A nanobody against a peptidase A2 domain

The target was a peptidase A2 domain-containing protein from Leptolyngbyaceae, possibly a single domain of a longer chain. The binding site lay mostly on strands, with helices and loops at its borders.

Target sequence: MSSKSIYRLQRYGTLFILRAVVMGETEDSRVLRLLVDTGSSFTVLSATILREIGCQADLSTRKISIMAAGGMIQAPTLQVPSFHCLGQQVENFRAIALDLPFNPLVNGLLGVDFLDRCGAVIDIKKSEIRVQPE

Starting nanobody: QVQLQESGGGLVQAGGSLRLSCAASGRRFGIHTMGWYRQAPGKERELVATIDLAGYTKYADSVRGRFTIARDNAKNTVYLQMNSLNPEDTAVYYCNALRKVLSSGRTYDYWGQGTQVTVSS

The structures and changes in binding described here all came from computation, and none from experiment. Residues are numbered sequentially along each chain, without an antibody scheme.

At the start, the nanobody's CDR1 laid F29 against target M23 and E27, and H32 against target H84. In CDR2, L53 rested on target V21 and H84, A54 and Y56 hydrogen-bonded to target R19, and Y56 also covered target Y7. From CDR3, L102 reached target Q89 and E91. Each step was compared with the parent, the best design up to that point.

The first step changed S to N at position 103 in CDR3, and computed binding went up sharply. Serine had only grazed target E91, whereas asparagine lay against target V90 and hydrogen-bonded to the E91 backbone, probably thanks to its longer reach. The pose also shifted: binder I31 and R99 gained hydrogen bonds to target Q89, while F29 lost its packing. This design became the parent.

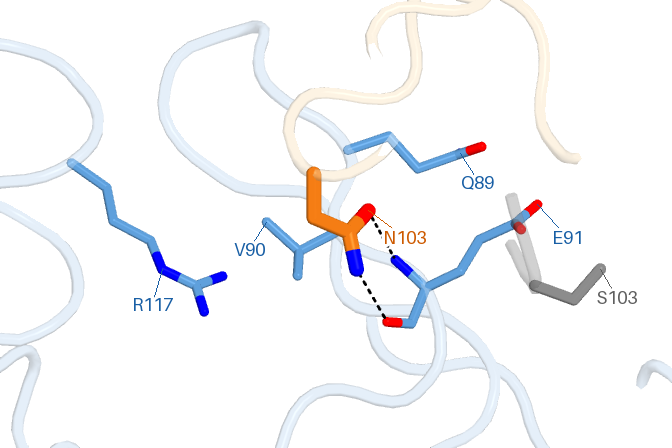
S to N at position 103 near target V90 and E91, with the old binder laid onto the new pose, the old side chain gray, the new one orange and target residues blue. Each close-up shows one of several predicted models, with close polar atoms joined by dashes; some don't hold up in repeat predictions, and the text doesn't count them.

L to I at position 102 left computed binding about the same. Both residues made a backbone-to-backbone hydrogen bond with target Q89, while the side chain traded target V90 and R117 for Q88 and E134. The two sets of contacts apparently served equally well, and the parent was retained.

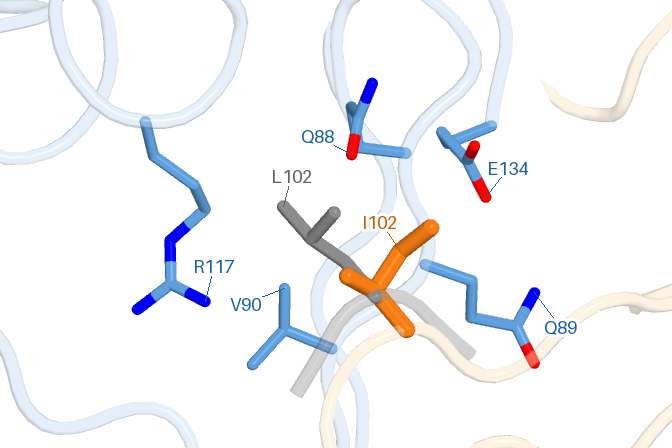
L to I at position 102, with target Q88, Q89, V90, R117 and E134.

Y to R at position 56 in CDR2 was predicted to destabilize the complex severely. Tyrosine had covered target Y7 and R19 and hydrogen-bonded to the R19 backbone. Arginine gave no reliable pose, perhaps because it replaced a flat ring with a positive charge beside another arginine.

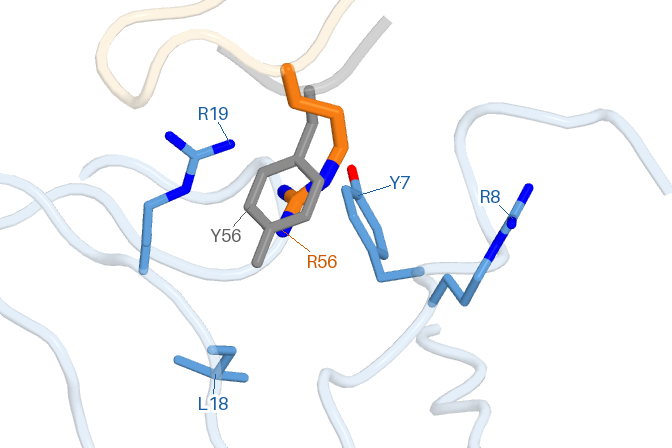
Y to R at position 56, with target Y7 and R19.

With D to N at position 52, also in CDR2, computed binding fell steeply. Aspartate had only brushed target Y7, H84 and G87, and asparagine still brushed Y7 and G87. These faint contacts did not explain the loss.

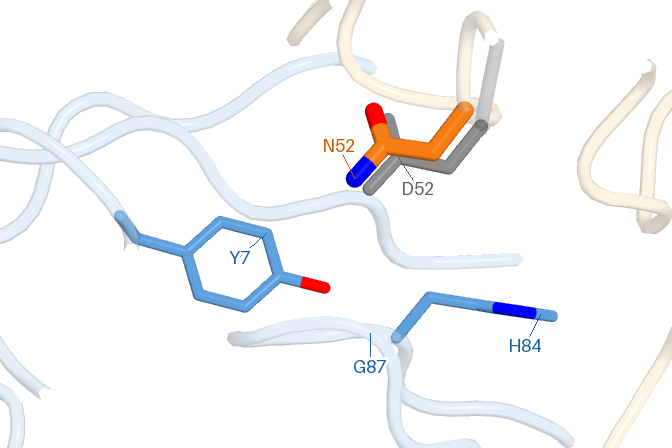
D to N at position 52, with target Y7, H84 and G87.

N to G at position 103 lowered computed binding. With no side chain, glycine kept neither the packing on target V90 nor the hydrogen bond to the E91 backbone.

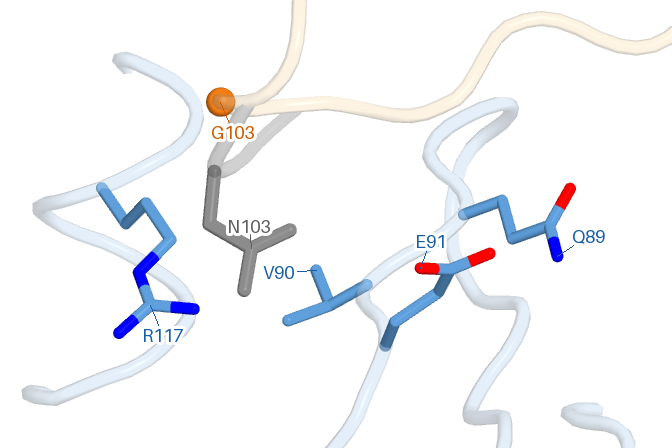
N to G at position 103, with target V90 and E91.

N to R at the same position lowered computed binding much further. Arginine also found no lasting contact, despite the acidic target E91 nearby. Taken with serine and glycine, this suggested a need for a compact amide rather than just length or polarity. The parent kept N103.

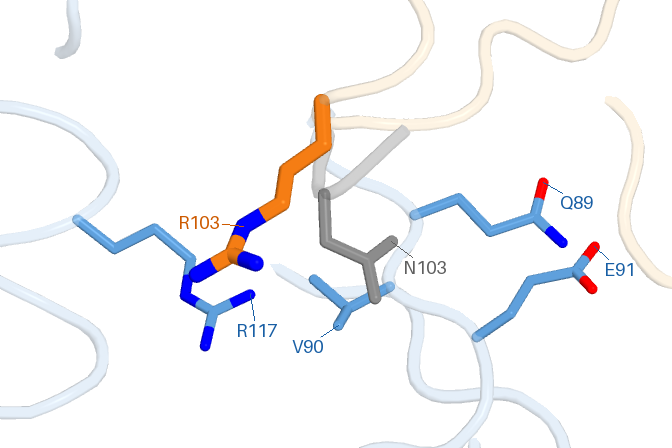
N to R at position 103, with target V90, E91 and R117.

V to H at position 101 in CDR3 was predicted to stabilize the complex. Valine had merely leaned on target E91; histidine added a hydrogen bond, plausibly a better match for a carboxylate. Binder K100 gained a backbone bond to target Q89 as I31 lost its own, and N103 now packed on E91. The mutation was carried forward.

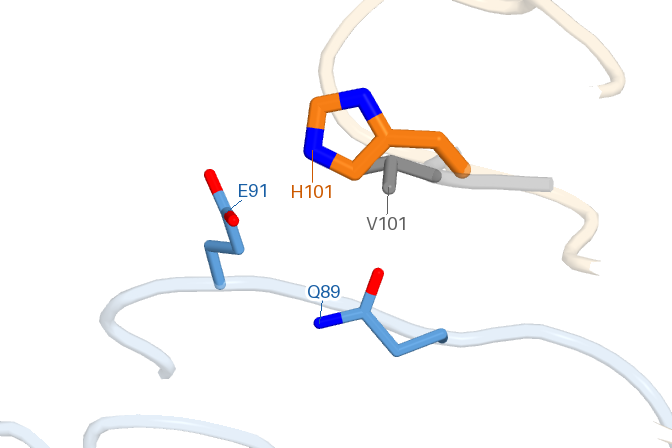
V to H at position 101, with target Q89 and E91.

Computed binding dropped heavily after I to F at position 31 in CDR1. The ring touched target M23 and Q89, as isoleucine had, but its bulk may have unsettled CDR3. Binder R99 lost its hydrogen bond to Q89, and N103 lost its packing on target V90 and E91, though it bonded to target R117.

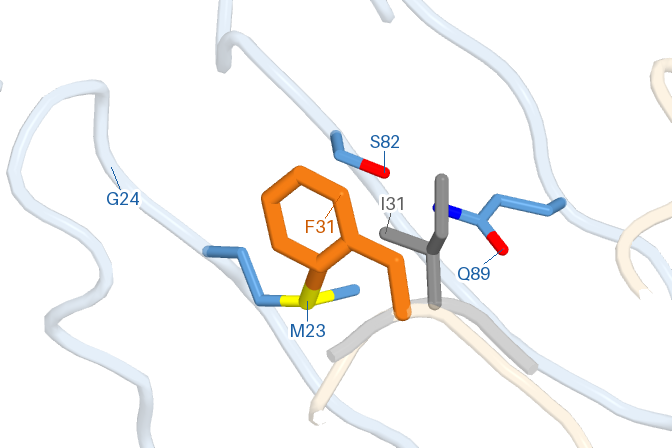
I to F at position 31, with target M23 and Q89.

R to S at position 28 together with I to L at position 31, both in CDR1, was predicted to be strongly destabilizing. Residue 28 barely reached target E27 either way, while leucine kept target M23 but let go of Q89. Binder K100 lost its backbone bond and N103 its packing. Neither mutation could be blamed alone.

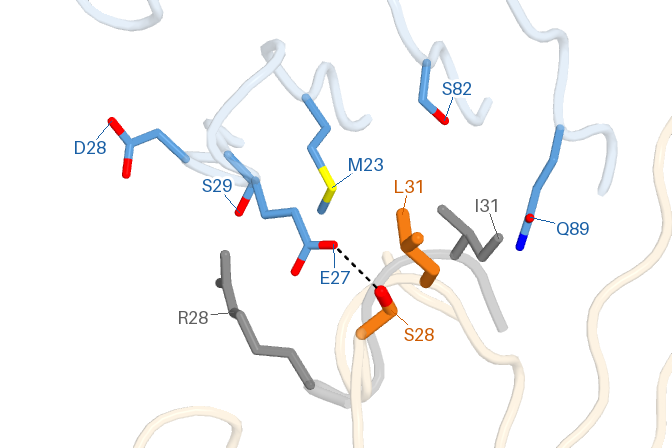
R to S at position 28 and I to L at position 31, with target M23, E27 and Q89.

The next step paired I to N at position 31 with D to S at position 52, and computed binding went far down. No dependable pose emerged. A polar amide may have suited target M23 poorly, but the loss of the aspartate could also have been responsible.

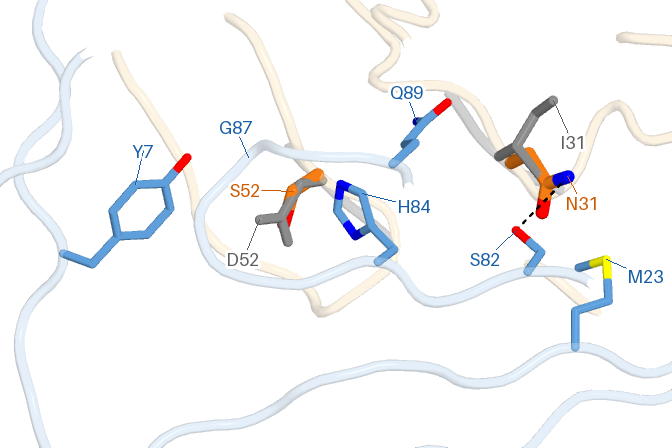
I to N at position 31 and D to S at position 52, with target Y7, M23, G87 and Q89.

R to N at position 28 with K to M at position 100 also brought a large fall in computed binding. Lysine had lain on target Q88 and bonded to the Q89 backbone; methionine only skimmed target G87 and Q89. Residue 28 remained marginal. The pose moved, and CDR1 gained some contacts, while binder I31, R99 and L102 lost their holds on target M23, Q89 and R117, respectively.

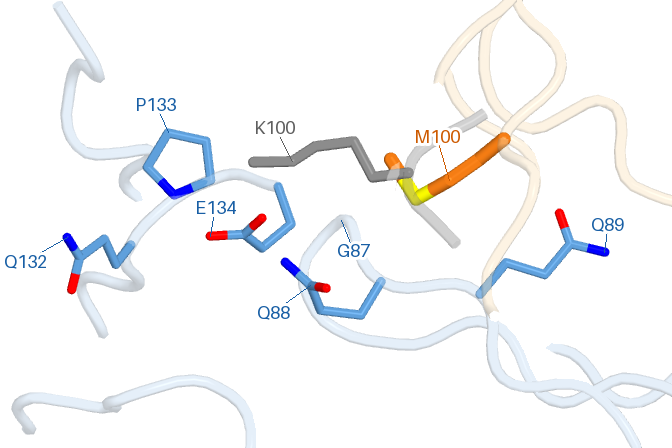
K to M at position 100, with target G87, Q88 and Q89.

L to F at both positions 98 and 102 in CDR3 was predicted to destabilize the complex greatly. Residue 98 made no steady contact in either form. F102 kept most of leucine's partners except target F114, but binder R99 and K100 lost their hydrogen bonds to target Q89. The added bulk at either position may have distorted the loop.

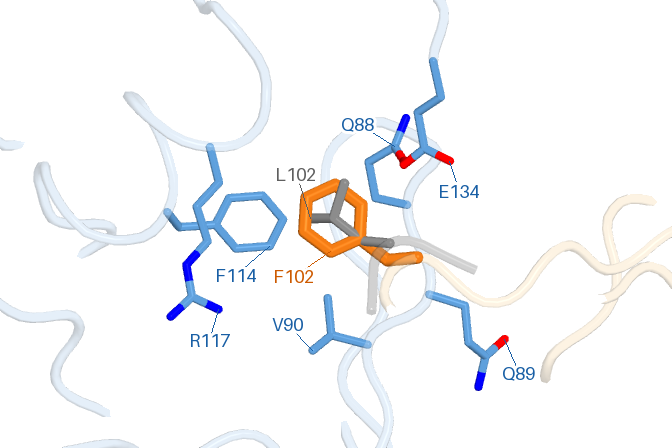
L to F at position 102, with target Q88, V90, F114 and R117.

H to P at position 101 sent computed binding down. Like the earlier valine, proline touched target E91 but could not donate a side-chain hydrogen bond, which probably accounted for part of the loss. The backbone bond from binder K100 to target Q89 also disappeared. Histidine stayed.

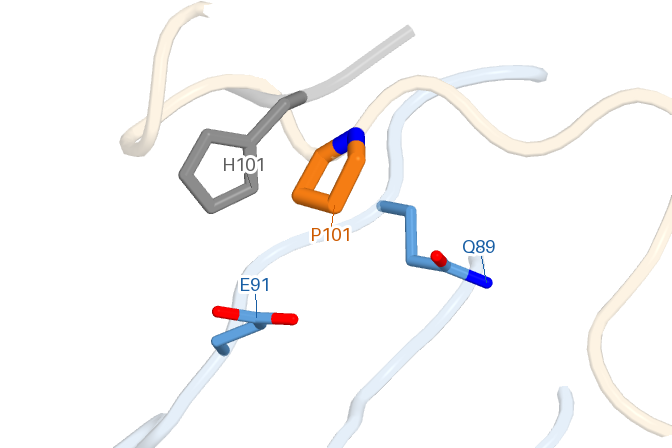
H to P at position 101, with target Q89 and E91.

Computed binding rose with H to S at position 32 and K to R at position 100. Histidine had by then no steady contact, whereas the small serine hydrogen-bonded to target H84. Arginine preserved lysine's contacts with target Q88 and Q89 and extended to the acidic E134. Binder R28 also formed a salt bridge with target E27, and F29 settled on target P81 and S82, although I31 left M23. The pair shared the credit and entered the parent.

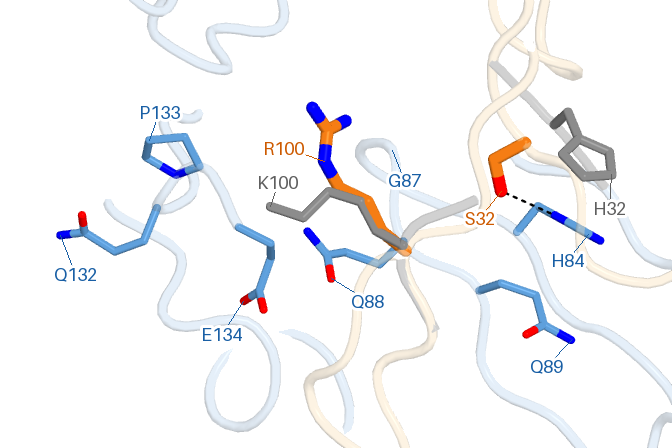
H to S at position 32 and K to R at position 100, with target H84, Q88, Q89 and E134.

K to Y at position 58 in CDR2, along with L to E at position 98, was predicted to stabilize the complex. Lysine had touched target S3 and hydrogen-bonded to the K4 backbone; tyrosine gave up that bond but packed on both helical residues. E98 only just reached K4. Removing a positive charge and adding a negative one near this target lysine may both have helped, and both mutations were kept.

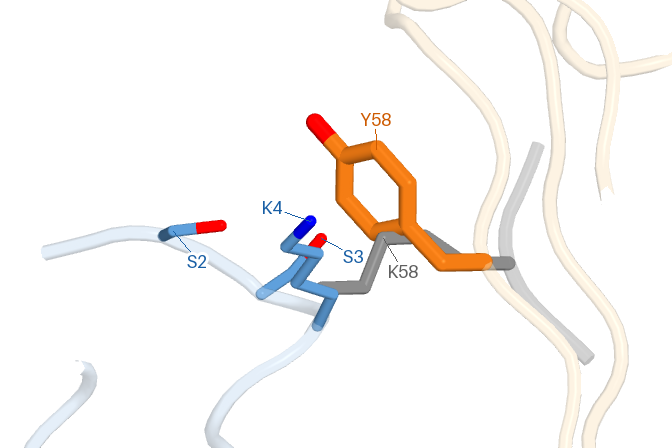
K to Y at position 58, with target S3 and K4.

L to Y at position 53 combined with N to S at position 103 cut computed binding drastically. No trustworthy pose was found. Tyrosine may have been too large for leucine's place on target V21 and H84, but the return to serine also undid an earlier gain.

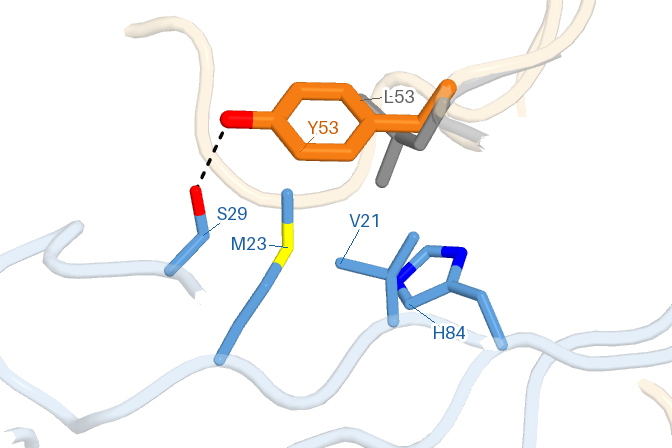
L to Y at position 53, with target V21 and H84.

G to M at position 30 in CDR1 with Y to E at position 58 was predicted to destabilize the complex markedly. Where glycine had made only light contacts, methionine packed on target M23 and S82 and bonded through its backbone to Q89. However, binder R28 and F29 lost their backbone bonds to target E27, and glutamate scarcely touched target S3 and K4. Crowding in CDR1, loss of the ring, or both could have been the cause.

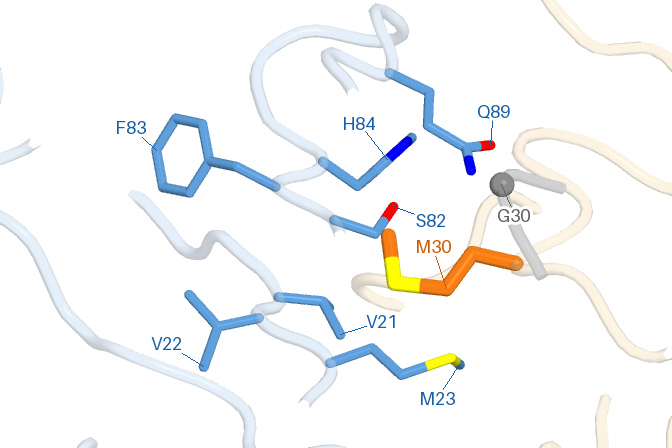
G to M at position 30, with target M23, S82 and Q89.

The best design overall was the parent carrying S32, Y58, E98, R100, H101 and N103. Its modelled interface was confident, and its computed binding was far above that of the starting nanobody.

Final nanobody: QVQLQESGGGLVQAGGSLRLSCAASGRRFGISTMGWYRQAPGKERELVATIDLAGYTYYADSVRGRFTIARDNAKNTVYLQMNSLNPEDTAVYYCNAERRHLNSGRTYDYWGQGTQVTVSS

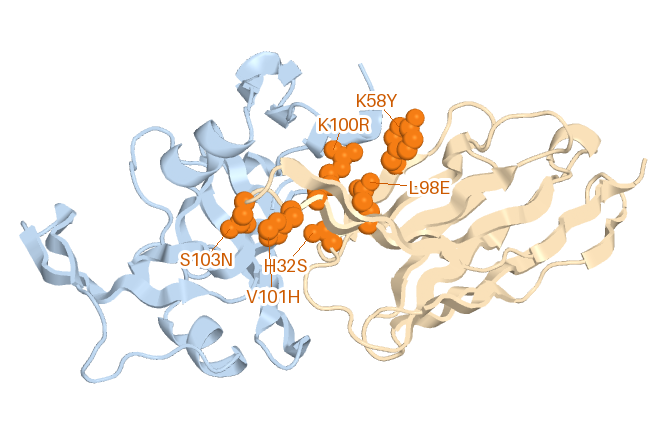
The final complex, with the target pale blue, the binder pale orange and side chains that differ from the start as orange spheres.

The predictions favored a CDR3 fitted along the target strand from Q88 to E91. It used backbone hydrogen bonds from binder positions 100 and 102, basic side chains at 99 and 100, a hydrogen-bonding histidine at 101, leucine or isoleucine at 102, and asparagine at 103. In CDR2 they favored aspartate at 52, leucine at 53 against target V21 and H84, and tyrosines at 56 and 58, over target Y7 and R19 and over S3 and K4. In CDR1, the preferred design had arginine at 28 for target E27, phenylalanine at 29 on target M23, isoleucine at 31, and serine at 32 for target H84. The predictions argued against arginine at 56 or 103, glycine at 103, proline at 101 and phenylalanine at 31. They also cautioned against extra bulk at 30, 53, 98 or 102, though that evidence came only from paired mutations.